# Swapping side chains on a minibinder for an Htaa domain

A methionine sits in a loop of the target, an Htaa domain-containing protein from Rhodococcus, with histidines and a helix-borne tyrosine nearby. A 92-residue minibinder was fitted against this site. All structures and changes in binding described here came from computation, not measurement.

Target sequence: MTAGVGPFVVPQVGLTWGIKRSFIRYIATLPDGRHSMSDGAYLGETSYFTFPPVPSPDVPQVMRFGGVVRIGGHGGMLDLLIAEPWVEMTESGPILTVVDPTGPPDRTRRITLAELHPQDSGLAERQYTATLADAGSAIFDHHYPAGTELDTVVIQ

Starting binder: MSKREEIRILFENLEQLVRRIEEVDREEARKARRALRRIRREFEGLSGDYTEVLRKLERFVEEAFKNKSPVLNPMDERFLLNVIRRLLREEQ

Computed backbone of the complex, before any changes:
Amino acid sequence: MTAGVGPFVVPQVGLTWGIKRSFIRYIATLPDGRHSMSDGAYLGETSYFTFPPVPSPDVPQVMRFGGVVRIGGHGGMLDLLIAEPWVEMTESGPILTVVDPTGPPDRTRRITLAELHPQDSGLAERQYTATLADAGSAIFDHHYPAGTELDTVVIQ
Amino acid sequence: MSKREEIRILFENLEQLVRRIEEVDREEARKARRALRRIRREFEGLSGDYTEVLRKLERFVEEAFKNKSPVLNPMDERFLLNVIRRLLREEQ
Repeated sequence: MTAGVGPFVVPQVGLTWGIKRSFIRYIATLPDGRHSMSDGAYLGETSYFTFPPVPSPDVPQVMRFGGVVRIGGHGGMLDLLIAEPWVEMTESGPILTVVDPTGPPDRTRRITLAELHPQDSGLAERQYTATLADAGSAIFDHHYPAGTELDTVVIQ
Repeated sequence: MSKREEIRILFENLEQLVRRIEEVDREEARKARRALRRIRREFEGLSGDYTEVLRKLERFVEEAFKNKSPVLNPMDERFLLNVIRRLLREEQ
């Protein structure tokens, strides 16, 4: 097994995502609203988070990204964690999975956050519209029902 | 965080809502504050089974947003009701 070897078409920047723009704008209105990035995730000039690529040469149907985004407010009653998003190609189409925040601390349990729908784009990037999956509602503490439209995911 | 601590923080958020109402309608804010304090005293006297308190808080939030004010953010209503309804489900 060769460390650091990925597929020929490897994302160079990562997974860039605003999550849900209206939600992020709402957090910005809260007196104690906050977000943080760790494990290599970062925020550009706008409200778009970027999660860095992680090589996954042994699993070509999965694009792995690292990083953690945490969003909070309302005295701690709002506390969302989006960690290590992966794009997984399944028979029914691509899905976005994340670490289950209620799972064990070794981050081995994952949940499906969203169903992804490919869009035609330029050769240098892939775009997916995203809709919240049933299991993913828990990430938002059930504030949004399954099927809720999320921001477009961009992989570059 | 324990359920009792979550409800305590919920009251803090509702006090903030009352303060926003006060900016535009002092009489409504006074009535809302009095109602909220009554519910809080009921909560403080409990050691479990918060169902009735939570139902009263649900009605309190619904009433506060009923007359829609430009200072009240509808996302706050969504957030508050979702928390209260989750806590009600957990009482069973």

The binder began with two helices facing the target. From helix 1, Ile9 and Leu10 touched that methionine, target Met77, and Asn13 hydrogen-bonded to target His74. From helix 4, Phe79 lay against target His74, Met77, Leu78 and His143, while Asp76 bonded to target Tyr26, and Arg78 and Asn82 to target His143. Each step altered the current lead, the best design up to then.

## Step 1: N82E

In silico, N82E lowered affinity sharply. Binder Asn82 had rested against target His143 and hydrogen-bonded to it; with glutamate, the binder could not be placed reliably. Glutamate is longer, charged and normally unable to donate a hydrogen bond, any of which might have spoiled the pairing.

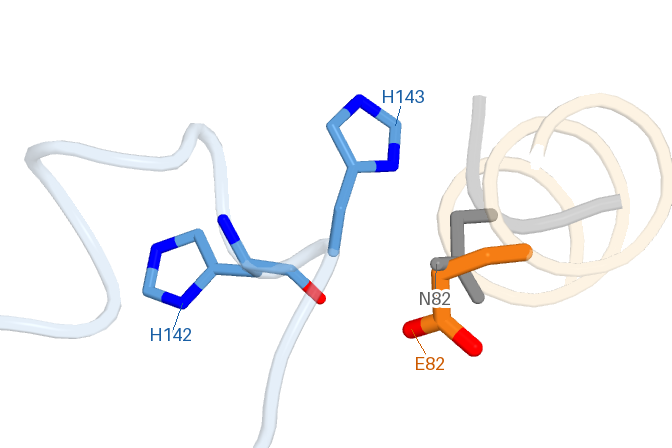
N82E beside target His142 and His143, with the old side chain gray, the new one orange and target residues blue. These views use one predicted model apiece and draw its polar contacts as dashes; the description keeps to bonds found in a majority of the models.

## Step 2: D76Y

D76Y was predicted to match the current lead, and was not kept. Binder Asp76 had hydrogen-bonded to target Tyr26; the tyrosine gave up that bond but lay against both Tyr26 and target His74. Elsewhere, binder Arg20 bonded to the backbone of target Thr29, while binder Arg86 lost its salt bridge to target Asp141. Gains and losses may have cancelled.

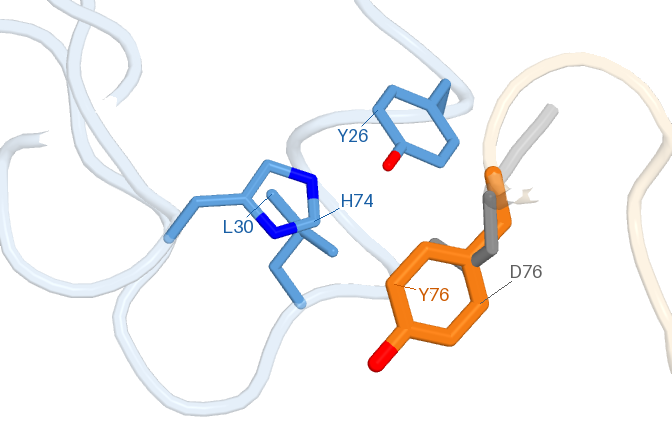
D76Y with target Tyr26, Leu30 and His74.

## Step 3: N13T+N73P+D76T+F79V

N13T+N73P+D76T+F79V greatly destabilized the modelled complex, leaving no trustworthy binding position. The swaps disturbed binder Asn13's bonds to target His74, the contacts of binder Asn73 and Asp76 with target Tyr26, and the central packing of binder Phe79. With so much changed at once, no single swap could be blamed.

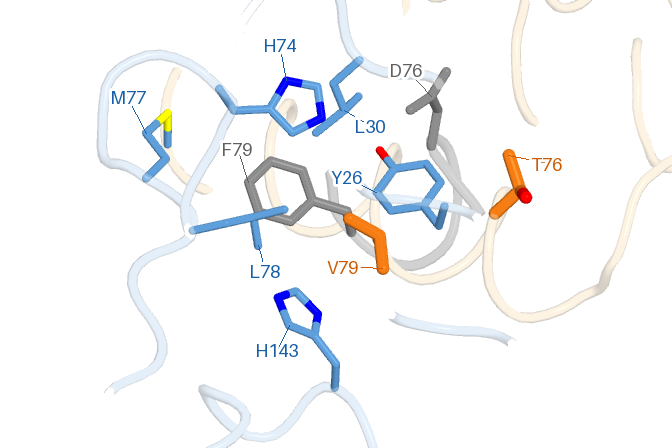
F79V and D76T among target Tyr26, Leu30, His74, Met77, Leu78 and His143.

## Step 4: L10N

For L10N, computed affinity fell far below the current lead's. Binder Leu10 had leaned on target Met77, and the asparagine variant had no dependable placement. A polar amide is a poor partner for methionine's greasy side chain, and it may also have weakened the binder's own helical packing.

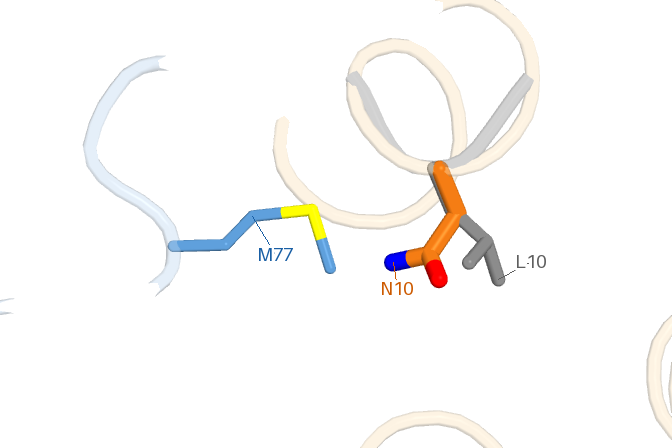
L10N near target Met77, with the variant laid onto the earlier design's pose.

## Step 5: F79Y

After F79Y, the binder was expected to hold the target much more loosely. Binder Phe79 had sat among target His74, Met77, Leu78 and His143, but with tyrosine no convincing arrangement emerged. The swap added only a hydroxyl, suggesting that this spot lacked either room or a bonding partner for it.

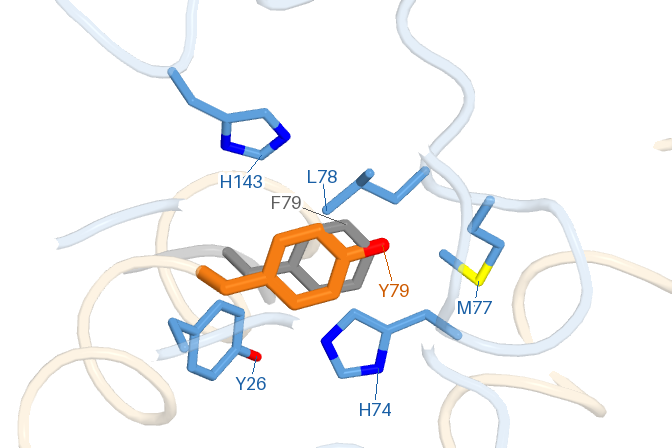
F79Y among target Tyr26, His74, Met77, Leu78 and His143.

## Step 6: N82L

Against the current lead, N82L lowered predicted affinity, and the binder's placement again became uncertain. Leucine is close to asparagine in size but cannot make binder Asn82's hydrogen bond to target His143. Together with the glutamate result, this pointed to a preference for a short, neutral, polar side chain.

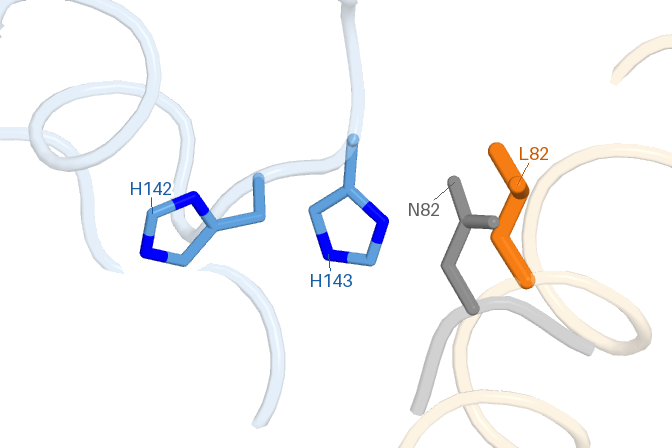
N82L beside target His142 and His143.

## Step 7: L80Y

In silico, L80Y raised affinity, and the variant became the current lead. Binder Leu80 had made no lasting contact, whereas the tyrosine reached target His74. Binder Glu6 and Asn13 also met target Met77, although binder Val83 left it. The longer aromatic side chain probably helped by offering a flat face to the histidine ring.

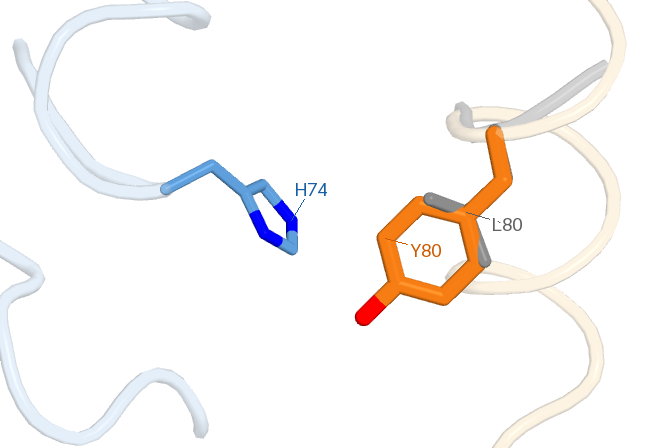
L80Y beside target His74.

## Step 8: R78P

R78P was modelled as binding about as well as the current lead, which stayed. Binder Arg78 had bonded to the backbone of target His143 and lain against target Tyr144; proline did neither. Binder Glu6 also left target Met77, while binder Asn73 gained a hydrogen bond to target Thr29. The arginine's contacts seemed dispensable, or at least replaceable.

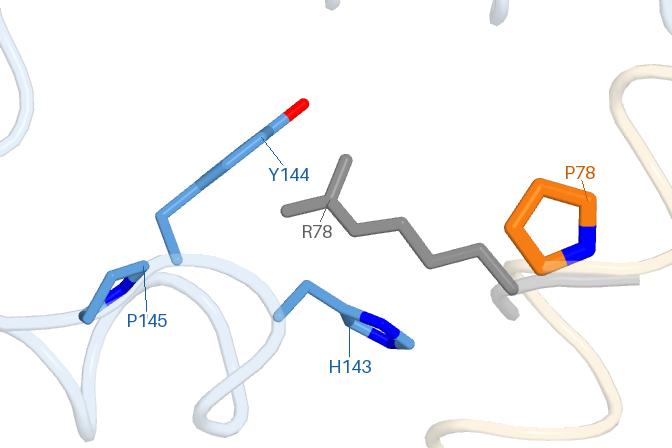
R78P near target His143, Tyr144 and Pro145.

## Step 9: L10E

L10E strongly destabilized the computed complex, and the binder found no reliable seat. The swap put a charge where binder Leu10 had touched target Met77. Both polar replacements had now fared badly, implying that the position needed a hydrophobic residue, whether for the interface or for the binder's fold.

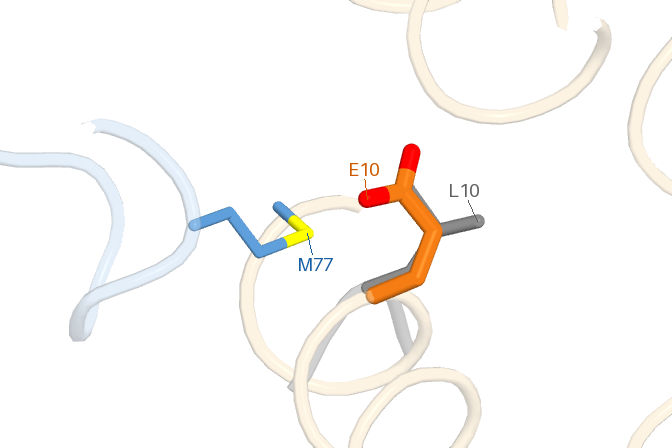
L10E near target Met77, with the variant overlaid on the earlier design's pose.

## Step 10: R78Y

The R78Y variant had lower predicted affinity than the current lead. The tyrosine kept binder Arg78's hydrogen bond to the backbone of target His143 but lost its contact with target Tyr144. Since proline had surrendered both without penalty, the contacts did not explain this decline.

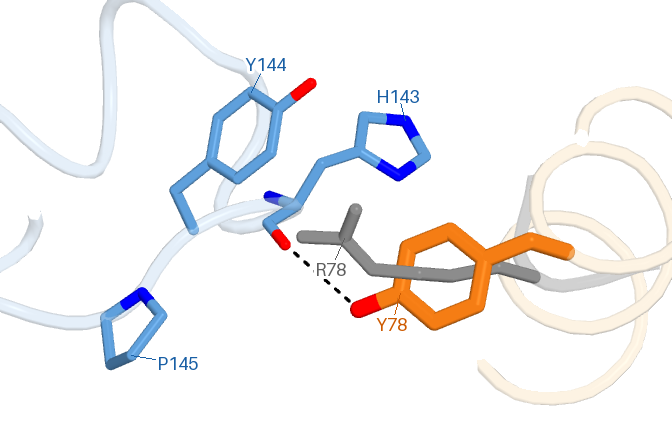
R78Y near target His143, Tyr144 and Pro145.

## Step 11: F79I

After F79I, the modelled binder held on far more tightly, and it became the current lead. Like binder Phe79, the isoleucine touched target His74, Leu78 and His143, but it exchanged target Met77 for Tyr26. Binder Met75 reached target Phe23, binder Asp76 bonded to His74, and binder Tyr80 met Met77 as binder Glu6 left it. A compact, branched hydrophobe probably let helix 4 settle more snugly, which also fitted the poor result with the bulkier tyrosine.

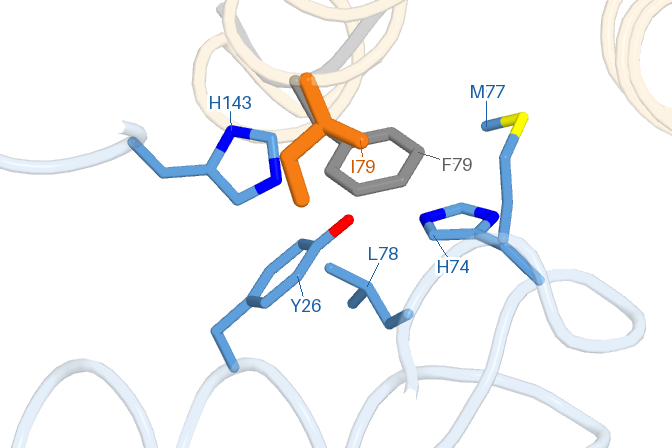
F79I among target Tyr26, His74, Met77, Leu78 and His143.

## Step 12: E6R+N13D+R20V+M75Q

With the current lead as baseline, E6R+N13D+R20V+M75Q raised computed affinity, and all four swaps were carried forward.

The binder shifted on the target. Its Arg6 lay against target Met77, which Glu6 had no longer reached. Binder Asp13 kept a hydrogen bond to target His74 and touched Leu30, but lost the His74 backbone bond and the Met77 contact, and sat near the like-charged target Asp32. Binder Gln75 bonded to target Lys20 and stayed on Tyr144, giving up the methionine's contacts with target Phe23 and Tyr26. Binder position 20 had no lasting contact before or after.

Binder Met1, Ile9 and Gln16 also gained target Gly75, Asp32 and Pro31, respectively. Meanwhile binder Leu10 left Met77, binder Asn73 left Tyr26, and binder Asp76 lost its Tyr26 hydrogen bond. The benefit could be credited only to the whole set.

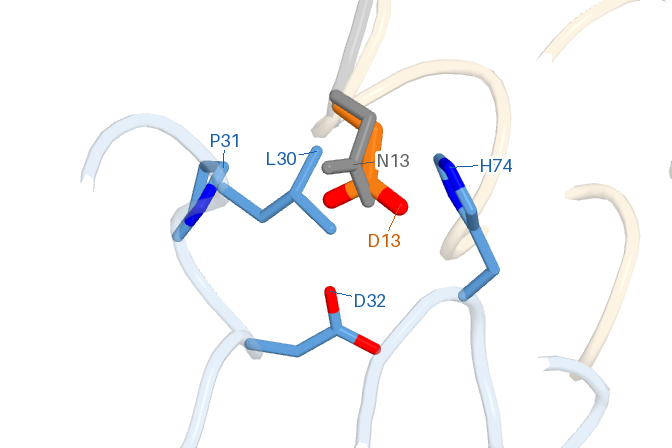
N13D with target Leu30, Pro31, Asp32 and His74, the old binder laid onto the new pose.

## Step 13: N73D

In silico, N73D left affinity essentially unaltered, and it was not adopted. Binder Asn73 had only grazed target Ser22, while the aspartate formed a salt bridge with target Arg25. An ion pair on a loop may earn little, because water already solvates both charges well.

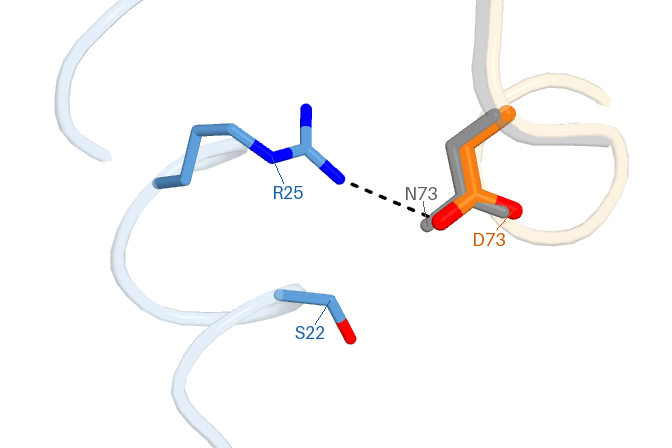
N73D near target Ser22 and Arg25.

## Step 14: R6L

R6L was predicted to leave the current lead the better binder. Leucine kept binder Arg6's contact with target Met77 and added target Gly75. Binder Ile9 gained target His74, while binder Met1 lost Gly75. These exchanges offered no clear explanation, though arginine's length or charge may have mattered.

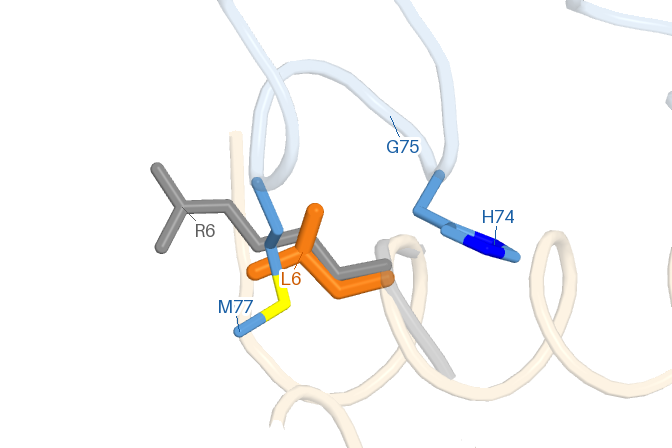
R6L near target His74, Gly75 and Met77.

## Step 15: M1L+Q16H+D76M+L87W

M1L+Q16H+D76M+L87W severely destabilized the predicted complex. Binder Leu1 lost the methionine's contact with target Gly75, while binder His16 stayed on target Pro31 and added a bond to the Thr29 backbone. Binder Met76 and Trp87 still touched target Tyr26 and Met77, respectively. Elsewhere, binder Arg6 moved from Met77 to Gly75, and binder Gln75 traded its bond to target Lys20 for one to the Ser22 backbone. New hydrogen bonds did not rescue the set, and no culprit was isolated.

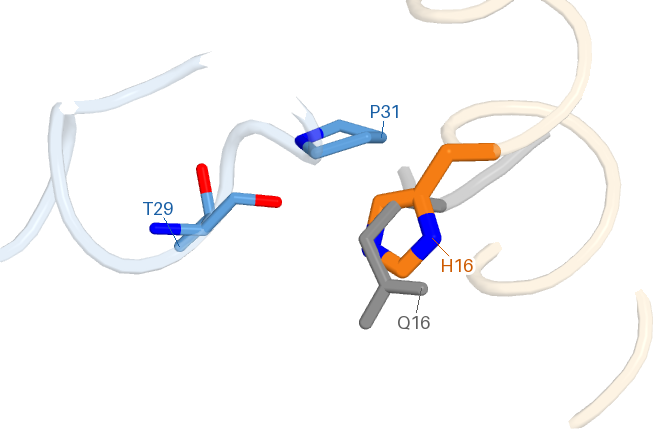
Q16H beside target Thr29 and Pro31.

## Step 16: I9T+N73Y+Q75R+R78H

For I9T+N73Y+Q75R+R78H, modelled affinity dropped below the current lead's. Binder Thr9 kept isoleucine's contacts with target Asp32 and Gly75, and binder Tyr73 made no lasting contact. Binder His78 retained the backbone bond to target His143 but leaned on Tyr144 instead. Binder Arg75 merely brushed target Ser22, losing glutamine's hold on Lys20 and Tyr144, while binder Asp76 gained bonds to target Ser22 and the Phe23 backbone. Repulsion between Arg75 and Lys20 was one possible cause among several.

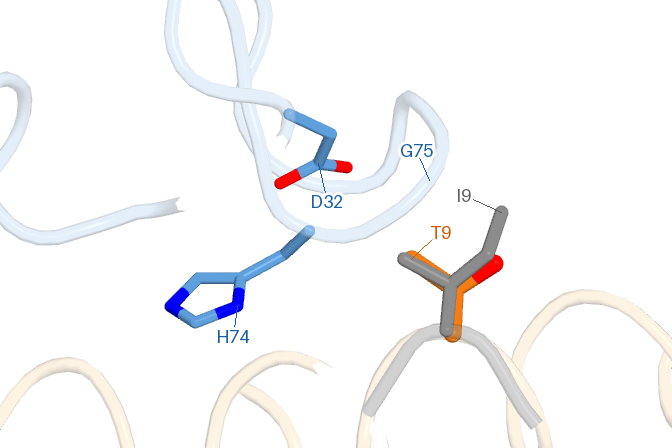
I9T near target Asp32, His74 and Gly75.

## Step 17: K68A

After K68A, the binder was expected to hold on about as tightly as the current lead, which was retained. Neither lysine nor alanine at this binder loop position made lasting contact with the target, so little change was to be expected.

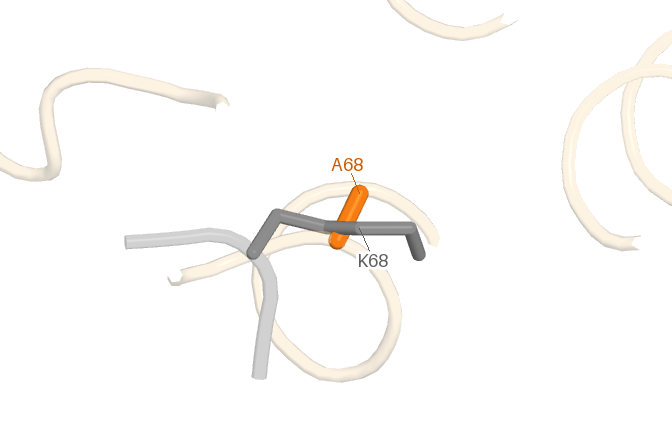
K68A, with no target residue close enough to be drawn.

## Step 18: D76L

Relative to the current lead, D76L lowered predicted affinity steeply. Leucine touched target Tyr26 just as binder Asp76 had, but binder Ile79 lost contact with target Leu78, suggesting that the swap unsettled the central packing. Tyrosine had been tolerated here in the starting design, so the acid was not always required; leucine's shape or lack of a polar group may have suited this setting poorly.

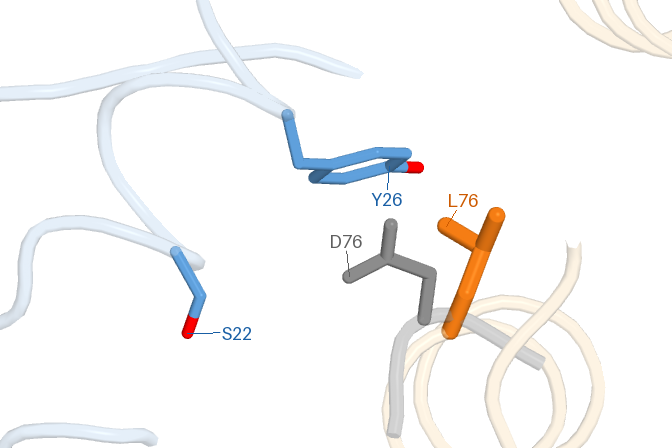
D76L near target Ser22 and Tyr26.

## What the target wanted from a binder

The best design was the one from step 12, carrying E6R+N13D+R20V+M75Q+F79I+L80Y. It was predicted to bind far better than the start, with a confidently modelled interface.

Final binder: MSKRERIRILFEDLEQLVRVIEEVDREEARKARRALRRIRREFEGLSGDYTEVLRKLERFVEEAFKNKSPVLNPQDERIYLNVIRRLLREEQ

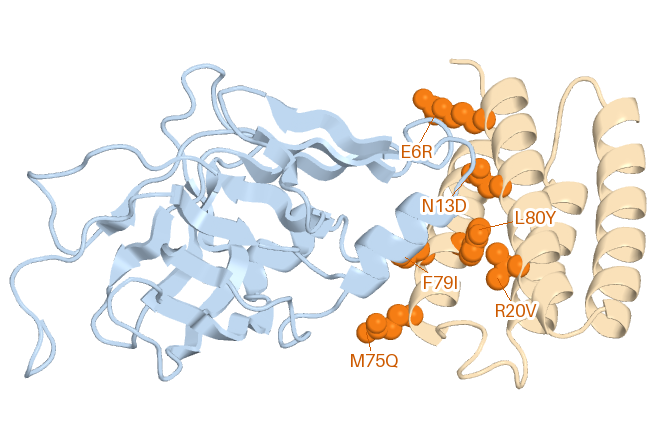
The whole final complex, with the target pale blue, the binder pale orange and side chains that differ from the start as orange spheres.

The predictions favored an interface centered on helix 4. Binder position 79 did best with isoleucine, a compact hydrophobe nestled among target Phe23, Tyr26, Leu78 and His143. Position 80 benefited from an aromatic ring against target His74, and position 82 preferred asparagine, hydrogen-bonded to target His143. Aspartate remained the choice at position 76, beside target Tyr26.

Around that core, binder Arg6, Val83, Arg86 and Leu87 covered target Met77. Binder Asp13 and Gln75 supplied polar partners for target His74 and Lys20, though neither swap was tested alone. Binder position 10 appeared to need a hydrophobe, even though Leu10 ended up out of contact. Swaps at loop positions 68 and 73 made little difference on their own.

The predictions argued against polar residues at binder position 10, tyrosine at 78 or 79, glutamate or leucine at 82, and leucine at 6 or 76. They favored a close fit around target Tyr26, His74 and His143 over simply adding hydrogen bonds or salt bridges at the margins.